Researcher: The target is orotidine 5'-phosphate decarboxylase, or possibly one domain of it.

Target sequence: MDNVSFGDIRYNAALGAFEARVDIARNGRTFRYPCRMNGPLDMNASDVRAGLARHAMRMSDSGDLRSVI

Starting nanobody, numbered sequentially along the chain: QVQLVESGGGLAQAGGSLRLSCAASGRISSNRLMAWFRQPPGKEREFVAAGKWSDGKTYYADSVKGRFTISRDNAKNTVYLQMNSLKPEDTAVYYCAADNPSDQPTFYFADYWGQGTQVTVSS

The two are predicted to dock like this:
Amino acid sequence: MDNVSFGDIRYNAALGAFEARVDIARNGRTFRYPCRMNGPLDMNASDVRAGLARHAMRMSDSGDLRSVI
Amino acid sequence: QVQLVESGGGLAQAGGSLRLSCAASGRISSNRLMAWFRQPPGKEREFVAAGKWSDGKTYYADSVKGRFTISRDNAKNTVYLQMNSLKPEDTAVYYCAADNPSDQPTFYFADYWGQGTQVTVSS
């Protein structure tokens, strides 16, 4: 069972992106990923959460925590 | 060049079950995230479940965990959402979606979306 949850979401105006720590719970362990989603400040909250979750899922897929910035 | 077509929606009673299908046409990389979203009446679209062809890892929203199961059939190029213990709150248009694989931030969860299939759960 994999569960996705979000820390505080904040907007980085210099990057034009939402940022949050996103947790993925798997087999009793929790992995935390620094995630971003590009978009305007007035983006729908549900779309922001979806994009951050996608980023976390992609980072967990690689097995490596890669800084892409 | 991916087309996604959902089917299997309809009317169910509370406590019942439905299975949604998402047939993909064209070439799909096994590394894409395939996902289900839903849009309840008068509400924003919300994440339901996701998984990949390649490794079978799955992810669920808290609201559906333990009740819904995402799965796939590689031979049929089809992703499923098994929906058990249905509640009236599950009433929504359900969308299938697929991302482009990337470690980079994106503007959208998914680059490809189906047209949606209606699920209605009555008392």
């Amino acid at each position: 069972m994999d569960n996705v949850s979000f820390g505080d979401i904040r907007y980085n105006a210099a990057l034009g992106a939402f940022e949050a720590r996103v947790d993925i719970a798997r087999n009793g362990r929790t992995f935390r990923y620094p995630c971003r989603m590009n978009g305007p400040l007035d983006m729908n909250a549900s779309d922001v959460r979806a994009g951050l979750a996608r980023h976390a899922m992609r980072m967990s897929d690689s097995g490596d925590l890669r800084s892409v910035i | 060049q991916v087309q996604l077509v959902e089917s299997g929606g309809g009317l169910a009673q509370a406590g019942g079950s439905l299975r949604l299908s998402c047939a993909a046409s064209g070439r799909i990389s096994s590394n894409r995230l395939m996902a289900w979203f839903r849009q309840p009446p008068g509400k924003e679209r919300e994440f339901v479940a996701a998984g990949k062809w390649s490794d079978g890892k799955t992810y669920y929203a808290d609201s559906v965990k333990g009740r819904f199961t995402i799965s796939r059939d590689n031979a049929k190029n089809t992703v499923y959402l098994q929906m058990n213990s249905l509640k009236p709150e599950d009433t929504a248009v359900y969308y299938c979606a697929a991302d482009n694989p990337s470690d980079q931030p994106t503007f959208y969860f998914a680059d490809y979306w189906g047209q949606g299939t209606q699920v209605t759960v009555s008392s």

Modeller: All structures and binding outcomes here come from computation, and none is a measurement.

Researcher: The first round combines Lys52Arg in the binder's CDR2 with Tyr108Asp in its CDR3. What happens?

Modeller: The pair is predicted to diminish binding. In the starting design, Lys52 forms a salt bridge with the target's Asp61, while Tyr108 only grazes the target's Met37 and Arg54. Arginine keeps the positive charge, whereas aspartate trades an aromatic ring for a small acid. The variant has no reliable pose, so neither effect can be traced.

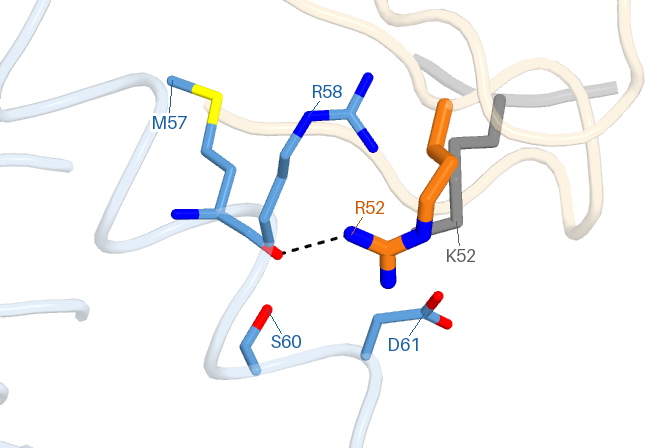
Lys52Arg near the target's Met57, Arg58, Ser60 and Asp61, with the old side chain gray, the new one orange and target residues blue. Only one of the repeated predictions is pictured each time, with dashes for its possible hydrogen bonds; some don't hold up in repeat predictions, and the text doesn't count them.

Researcher: And those same mutations together with Lys57Arg, also in CDR2?

Modeller: That too is inferior to the start by the score. The binder's Lys57 lies against the target's Arg26, positive beside positive, and arginine would preserve that pairing. The placement is again too uncertain to assign blame.

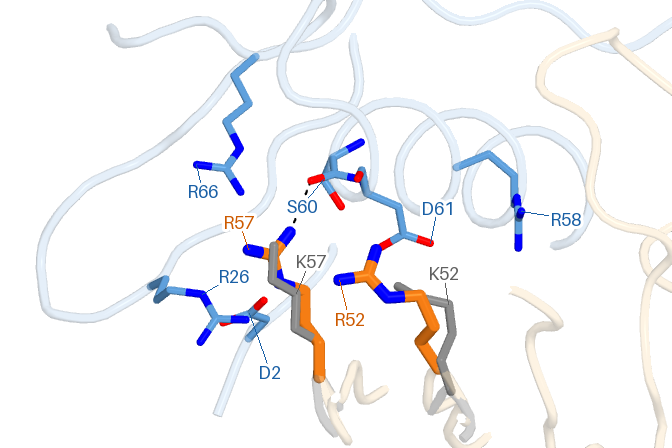
Lys57Arg and Lys52Arg with the target's Arg26, Arg58, Ser60 and Asp61.

Researcher: What does Phe109Ser do alone in CDR3?

Modeller: It is predicted to bind more weakly. The binder's Phe109 rests on Ala50 and Arg54 of the target's helix. No dependable pose emerges with serine, but I infer that removing the ring leaves this patch uncovered.

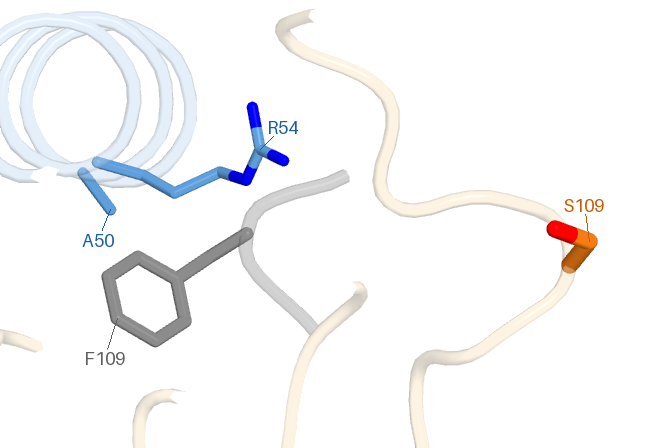
Phe109Ser laid onto the earlier pose, beside the target's Ala50 and Arg54.

Researcher: Suppose Lys57Arg accompanies Phe109Ser.

Modeller: By the score, the combination is inferior to the start. The ring is still missing, and the binder still offers a positive charge to the target's Arg26. Where the new side chains settle is unclear.

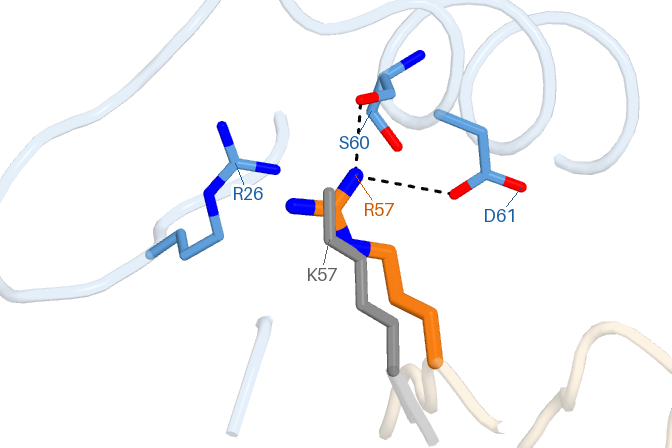
Lys57Arg with the target's Arg26, Ser60 and Asp61.

Researcher: How about Phe109Leu?

Modeller: Leucine is also predicted to diminish binding. It is hydrophobic, but branched and smaller than phenylalanine. Greasiness alone may not replace a flat ring against the target's Ala50 and Arg54, though there is no trustworthy pose to confirm that.

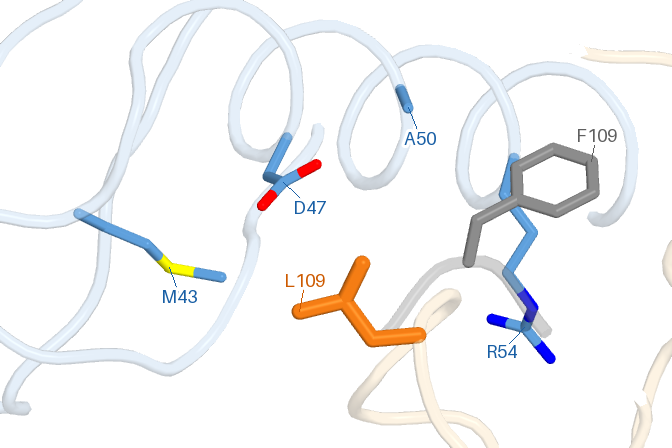
Phe109Leu on the earlier pose, near the target's Met43, Asp47, Ala50 and Arg54.

Researcher: Next come Tyr59Asn in CDR2, and Pro101Asp and Pro105Leu in CDR3.

Modeller: This variant is expected to bind more weakly. The binder's Tyr59 spans the target's Asp2, Val4, Ile24 and Met57 and hydrogen-bonds to its Ser60, a reach asparagine lacks. Pro105 sits against the target's Arg36 and His55, while Pro101 merely brushes its Arg54 and Arg58. Replacing the prolines could also loosen the loop. The pose is unresolved, and no single mutation can be blamed.

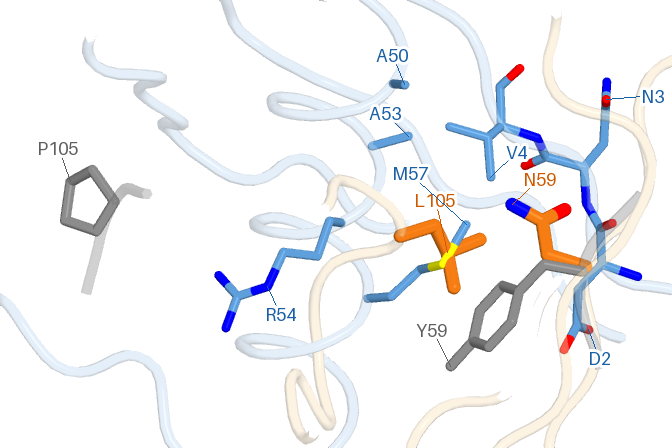
Tyr59Asn and Pro105Leu on the earlier pose, with the target's Asp2, Val4, Arg54 and Met57.

Researcher: What if Lys52Arg is paired with Phe109Ser?

Modeller: The result is inferior by the score. Arginine could in principle keep the salt bridge to the target's Asp61, but the model cannot place this variant reliably. Phe109Ser already loses on its own, so this says little about Arg52.

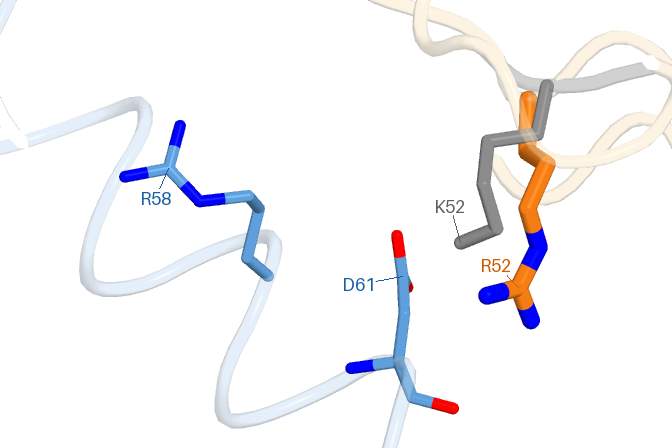
Lys52Arg beside the target's Arg58 and Asp61.

Researcher: And Pro101Ile with Phe109Tyr?

Modeller: Together they are predicted to diminish binding, so the start remains the best design so far. Tyrosine keeps the ring that faces the target's Ala50 and Arg54 but adds a hydroxyl, and isoleucine removes proline's backbone restraint. Either could matter, and the uncertain pose doesn't separate them.

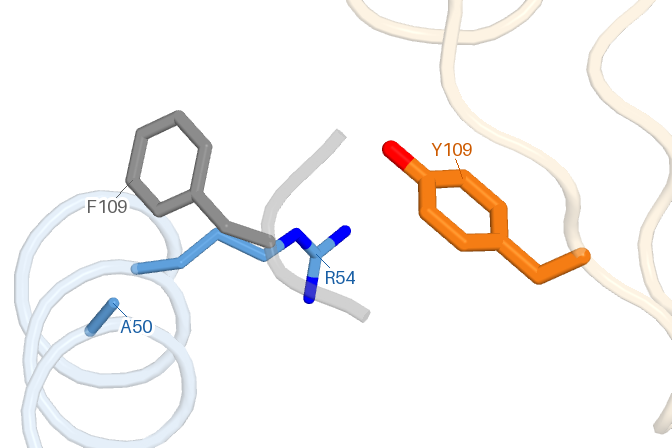
Phe109Tyr on the earlier pose, next to the target's Ala50 and Arg54.

Researcher: What comes of Lys52Arg with Ala110Phe, in CDR3?

Modeller: This pair is predicted to boost binding, and it becomes the best design so far. The binder's Ala110 has no lasting contact, but Phe110 lies against the target's Arg54, whose long side chain and flat charged tip suit an aromatic partner. Phe109 leaves Arg54 and picks up the target's Met43 and Asp47. Arg52 keeps the salt bridge to the target's Asp61, though it also nears the like-charged Arg58. The added ring is a plausible cause, but neither mutation is tested alone.

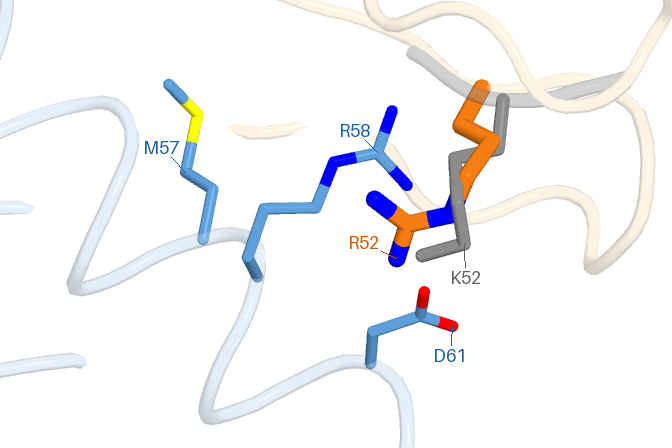
Lys52Arg with the target's Met57, Arg58 and Asp61.

Researcher: Building on that design, what about Leu33Gln in CDR1, Arg52Asn and Asp103Thr in CDR3?

Modeller: The variant is far inferior by the score, and its pose is indeterminate. The binder's Leu33 contacts the target's Met57 and Arg58, and glutamine makes that site polar. Asparagine cannot replace Arg52's salt bridge to the target's Asp61. Asp103 bonds to the target's Arg54 through its backbone, so threonine's effect is harder to judge.

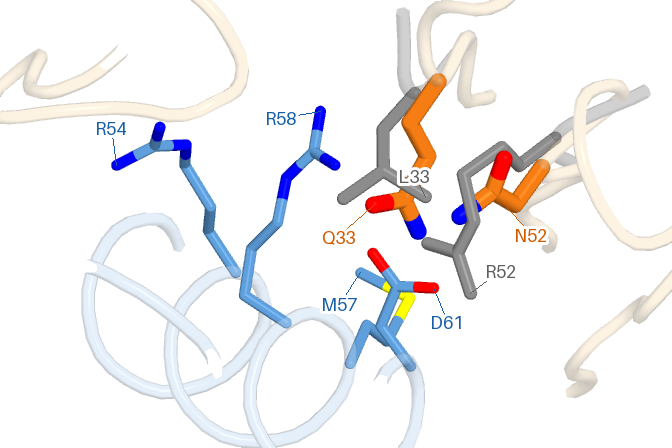
Arg52Asn and Leu33Gln on the earlier pose, with the target's Arg54, Met57, Arg58 and Asp61.

Researcher: How do Asn31Leu in CDR1, Arg52Gly and Phe109Pro fare?

Modeller: They are predicted to diminish binding sharply. Glycine gives up the salt bridge to the target's Asp61. Proline removes the ring from the target's Met43, Asp47 and Ala50 and constrains the backbone. Asn31's backbone bond to the target's Arg58 might survive a substitution, but no credible pose shows whether it does.

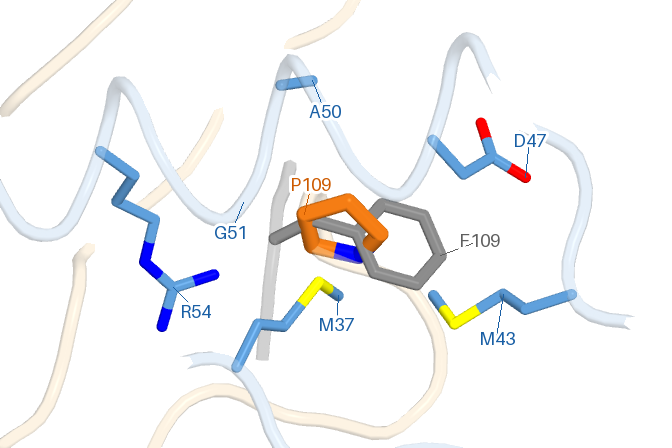
Phe109Pro near the target's Met43, Asp47, Ala50 and Arg54.

Researcher: What about Tyr108Asp by itself?

Modeller: Predicted binding is much weaker than for the best design so far. The binder's Tyr108 only skims the target's Met37, Gly51 and Arg54, and the variant cannot be placed with confidence. Such light contacts don't explain the loss. Perhaps tyrosine helps hold CDR3 in shape.

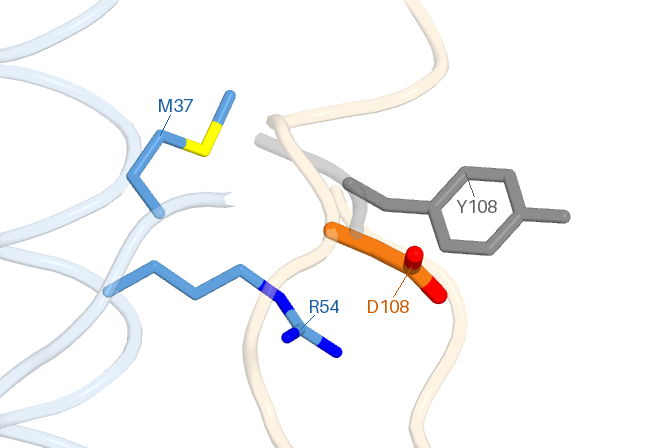
Tyr108Asp beside the target's Met37 and Arg54.

Researcher: The next round brings together Lys57Arg, Phe109Ser and Asp111Gln in CDR3.

Modeller: That set is far superior by the score and is carried forward. Arg57 retains lysine's hydrogen bond to the backbone of the target's Ser60 and adds a salt bridge to its Asp64, despite staying near its Arg26. Ser109 gives up the ring's packing but hydrogen-bonds to the backbone of the target's Gly51, and Tyr108's backbone now bonds to the target's Arg54. Gln111 removes a negative charge and, like the aspartate, has no lasting contact.

Lys57Arg with Phe109Ser loses on the starting design, so context matters. Possibly Phe110 now covers the helix and frees position 109 to be small and polar. However, Arg52 and Gln111 also differ, and no mutation can take sole credit.

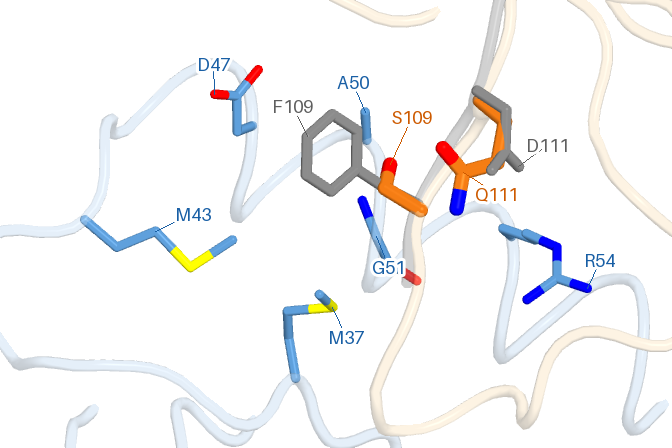
Phe109Ser and Asp111Gln with the target's Met43, Asp47, Ala50, Gly51 and Arg54.

Researcher: From there, what do Thr58Ala in CDR2, Asp103Glu and Phe110His do?

Modeller: The variant is predicted to bind far more weakly, with no settled pose. The binder's Phe110 covers the target's Arg54 and Met57, and smaller, more polar histidine may do that poorly. Thr58 and Asp103 use their backbones to bond to the target's Asp2 and Arg54 respectively, so changing them could disturb the local shape. The causes remain entangled.

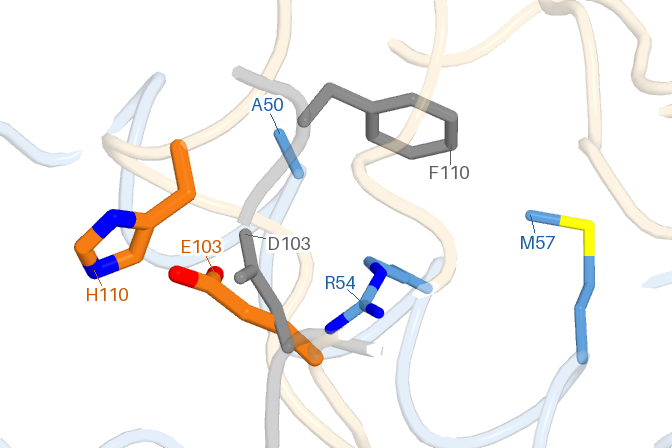
Phe110His and Asp103Glu on the earlier pose, with the target's Ala50, Arg54 and Met57.

Researcher: And Tyr108Asp on the current best design?

Modeller: It is inferior by the score. Asp108 keeps tyrosine's backbone hydrogen bond to the target's Arg54, but forms no salt bridge with it. An acid near an arginine is no guarantee of pairing, and the contacts leave the loss unexplained.

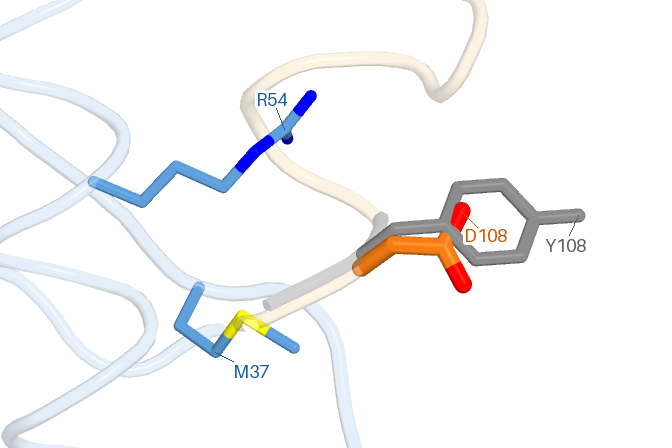
Tyr108Asp with the target's Met37 and Arg54.

Researcher: What happens with Asn100Lys in CDR3?

Modeller: Lysine is predicted to diminish binding. Asn100's backbone bonds to the target's Arg54, whereas Lys100 has no stable contact. The binder's Asp103 also loses its bond to Arg54, and its Glu44 loses contacts with the target's Ala45 and Ser46. Pro105 gains a backbone bond to Arg54, and Thr106 meets the target's His55. I infer that the loop rearranges, perhaps because a positive charge suits this arginine-rich face poorly.

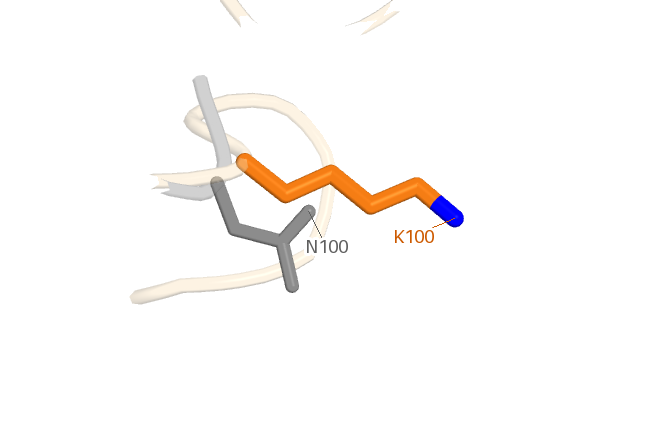
Asn100Lys, with no target residue close enough to be drawn.

Researcher: How does Asp55Leu in CDR2 compare?

Modeller: It is predicted to bind more tightly, making it the best design so far. The binder's Asp55 sits close to the target's Asp61, acid against acid. Leu55 rests against that residue instead, and the binder's Tyr59 gains a hydrogen bond to it. This mutation stands alone, so the gain is its own, probably from replacing repulsion with packing.

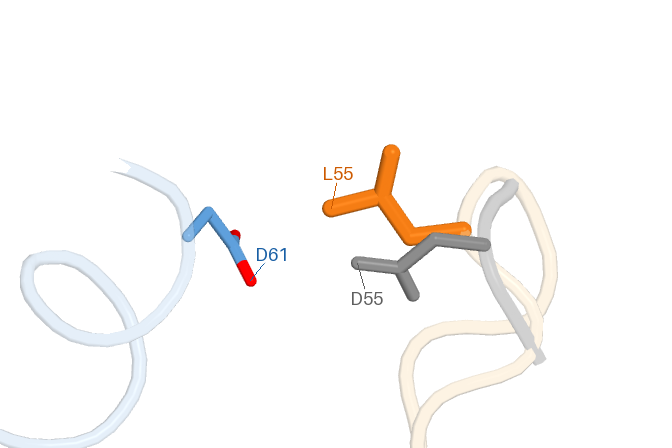
Asp55Leu beside the target's Asp61.

Researcher: With Leu55 in place, what about Phe107Arg and Tyr108Asp in CDR3?

Modeller: The score ranks the pair as inferior. Arg107 lies against the target's Asn38 as phenylalanine does, and Asp108 keeps the backbone bond to its Arg54. However, the binder's Thr106 loses hydrogen bonds to Asn38, which suggests that the loop sits less well without these rings.

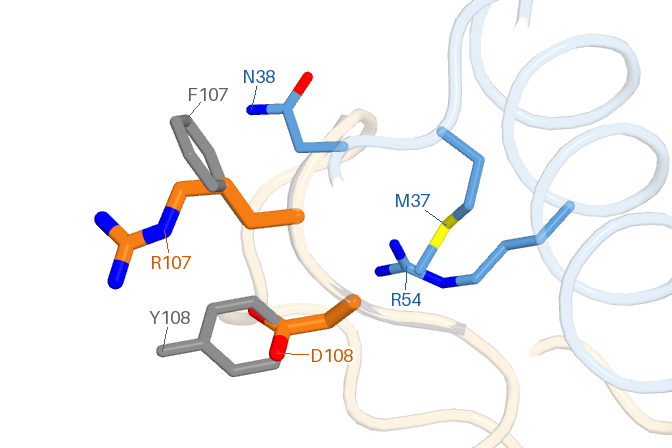
Tyr108Asp and Phe107Arg with the target's Met37, Asn38 and Arg54.

Researcher: And Tyr108Asp on that design with Phe107 retained?

Modeller: It is again predicted to bind more weakly. The backbone bond to the target's Arg54 persists, but Thr106 loses a backbone bond to the target's Asn38, and Phe110 comes off the target's Ala50. This fits the idea that Tyr108 supports its neighbours in the loop.

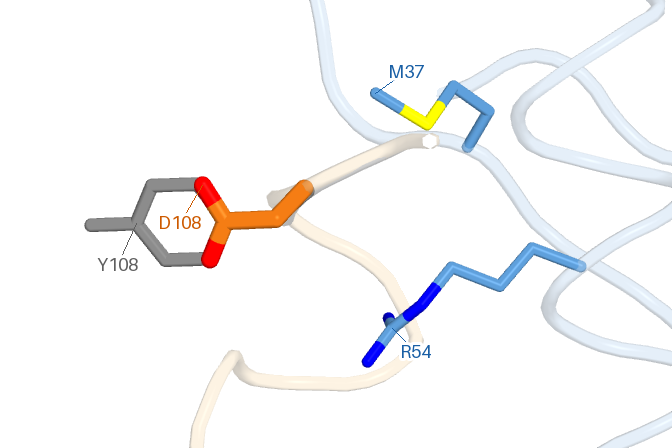
Tyr108Asp near the target's Met37 and Arg54.

Researcher: Which design is best overall?

Modeller: The one carrying Lys52Arg, Asp55Leu, Lys57Arg, Phe109Ser, Ala110Phe and Asp111Gln. It is far superior to the start by the score, although its modelled interface is only moderately confident. Arg57's salt bridge to the target's Asp64 does not appear in this final model.

Final sequence: QVQLVESGGGLAQAGGSLRLSCAASGRISSNRLMAWFRQPPGKEREFVAAGRWSLGRTYYADSVKGRFTISRDNAKNTVYLQMNSLKPEDTAVYYCAADNPSDQPTFYSFQYWGQGTQVTVSS

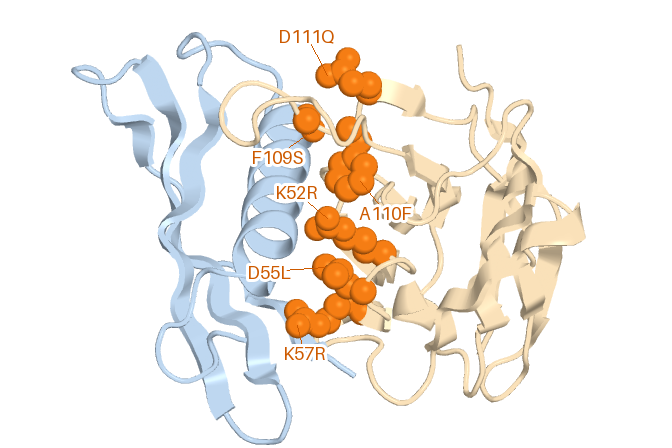
The whole final complex, with the target pale blue, the binder pale orange and side chains that differ from the start as orange spheres.

Researcher: So what does this target want from a binder?

Modeller: The predictions favor a binder that covers the target's helix around Ala50, Arg54 and Met57 with hydrophobic side chains, here Leu33, Phe37, Phe47 and Phe110. The target's Arg54 also takes backbone bonds from the binder's Asn100, Asp103 and Tyr108, and it and Arg58 pair with an acid at binder position 99. At the target's Asp61, the favored arrangement is a positive side chain at binder position 52 and leucine at 55.

At the edges, the binder's Tyr59 spans the target's first strand and helix, while the backbones of Thr58 and Tyr60 pair with that strand. The binder's Thr106 bonds to the target's Asn38, and its framework Glu44 and Arg45 hold the target's Ser46 and Asp47.

The predictions argue against aspartate at binder positions 55 and 108, and against lysine at 100. Position 109 depends on its surroundings. Replacing its phenylalanine loses on the starting design, yet serine belongs to the best one, where a ring sits next door at 110.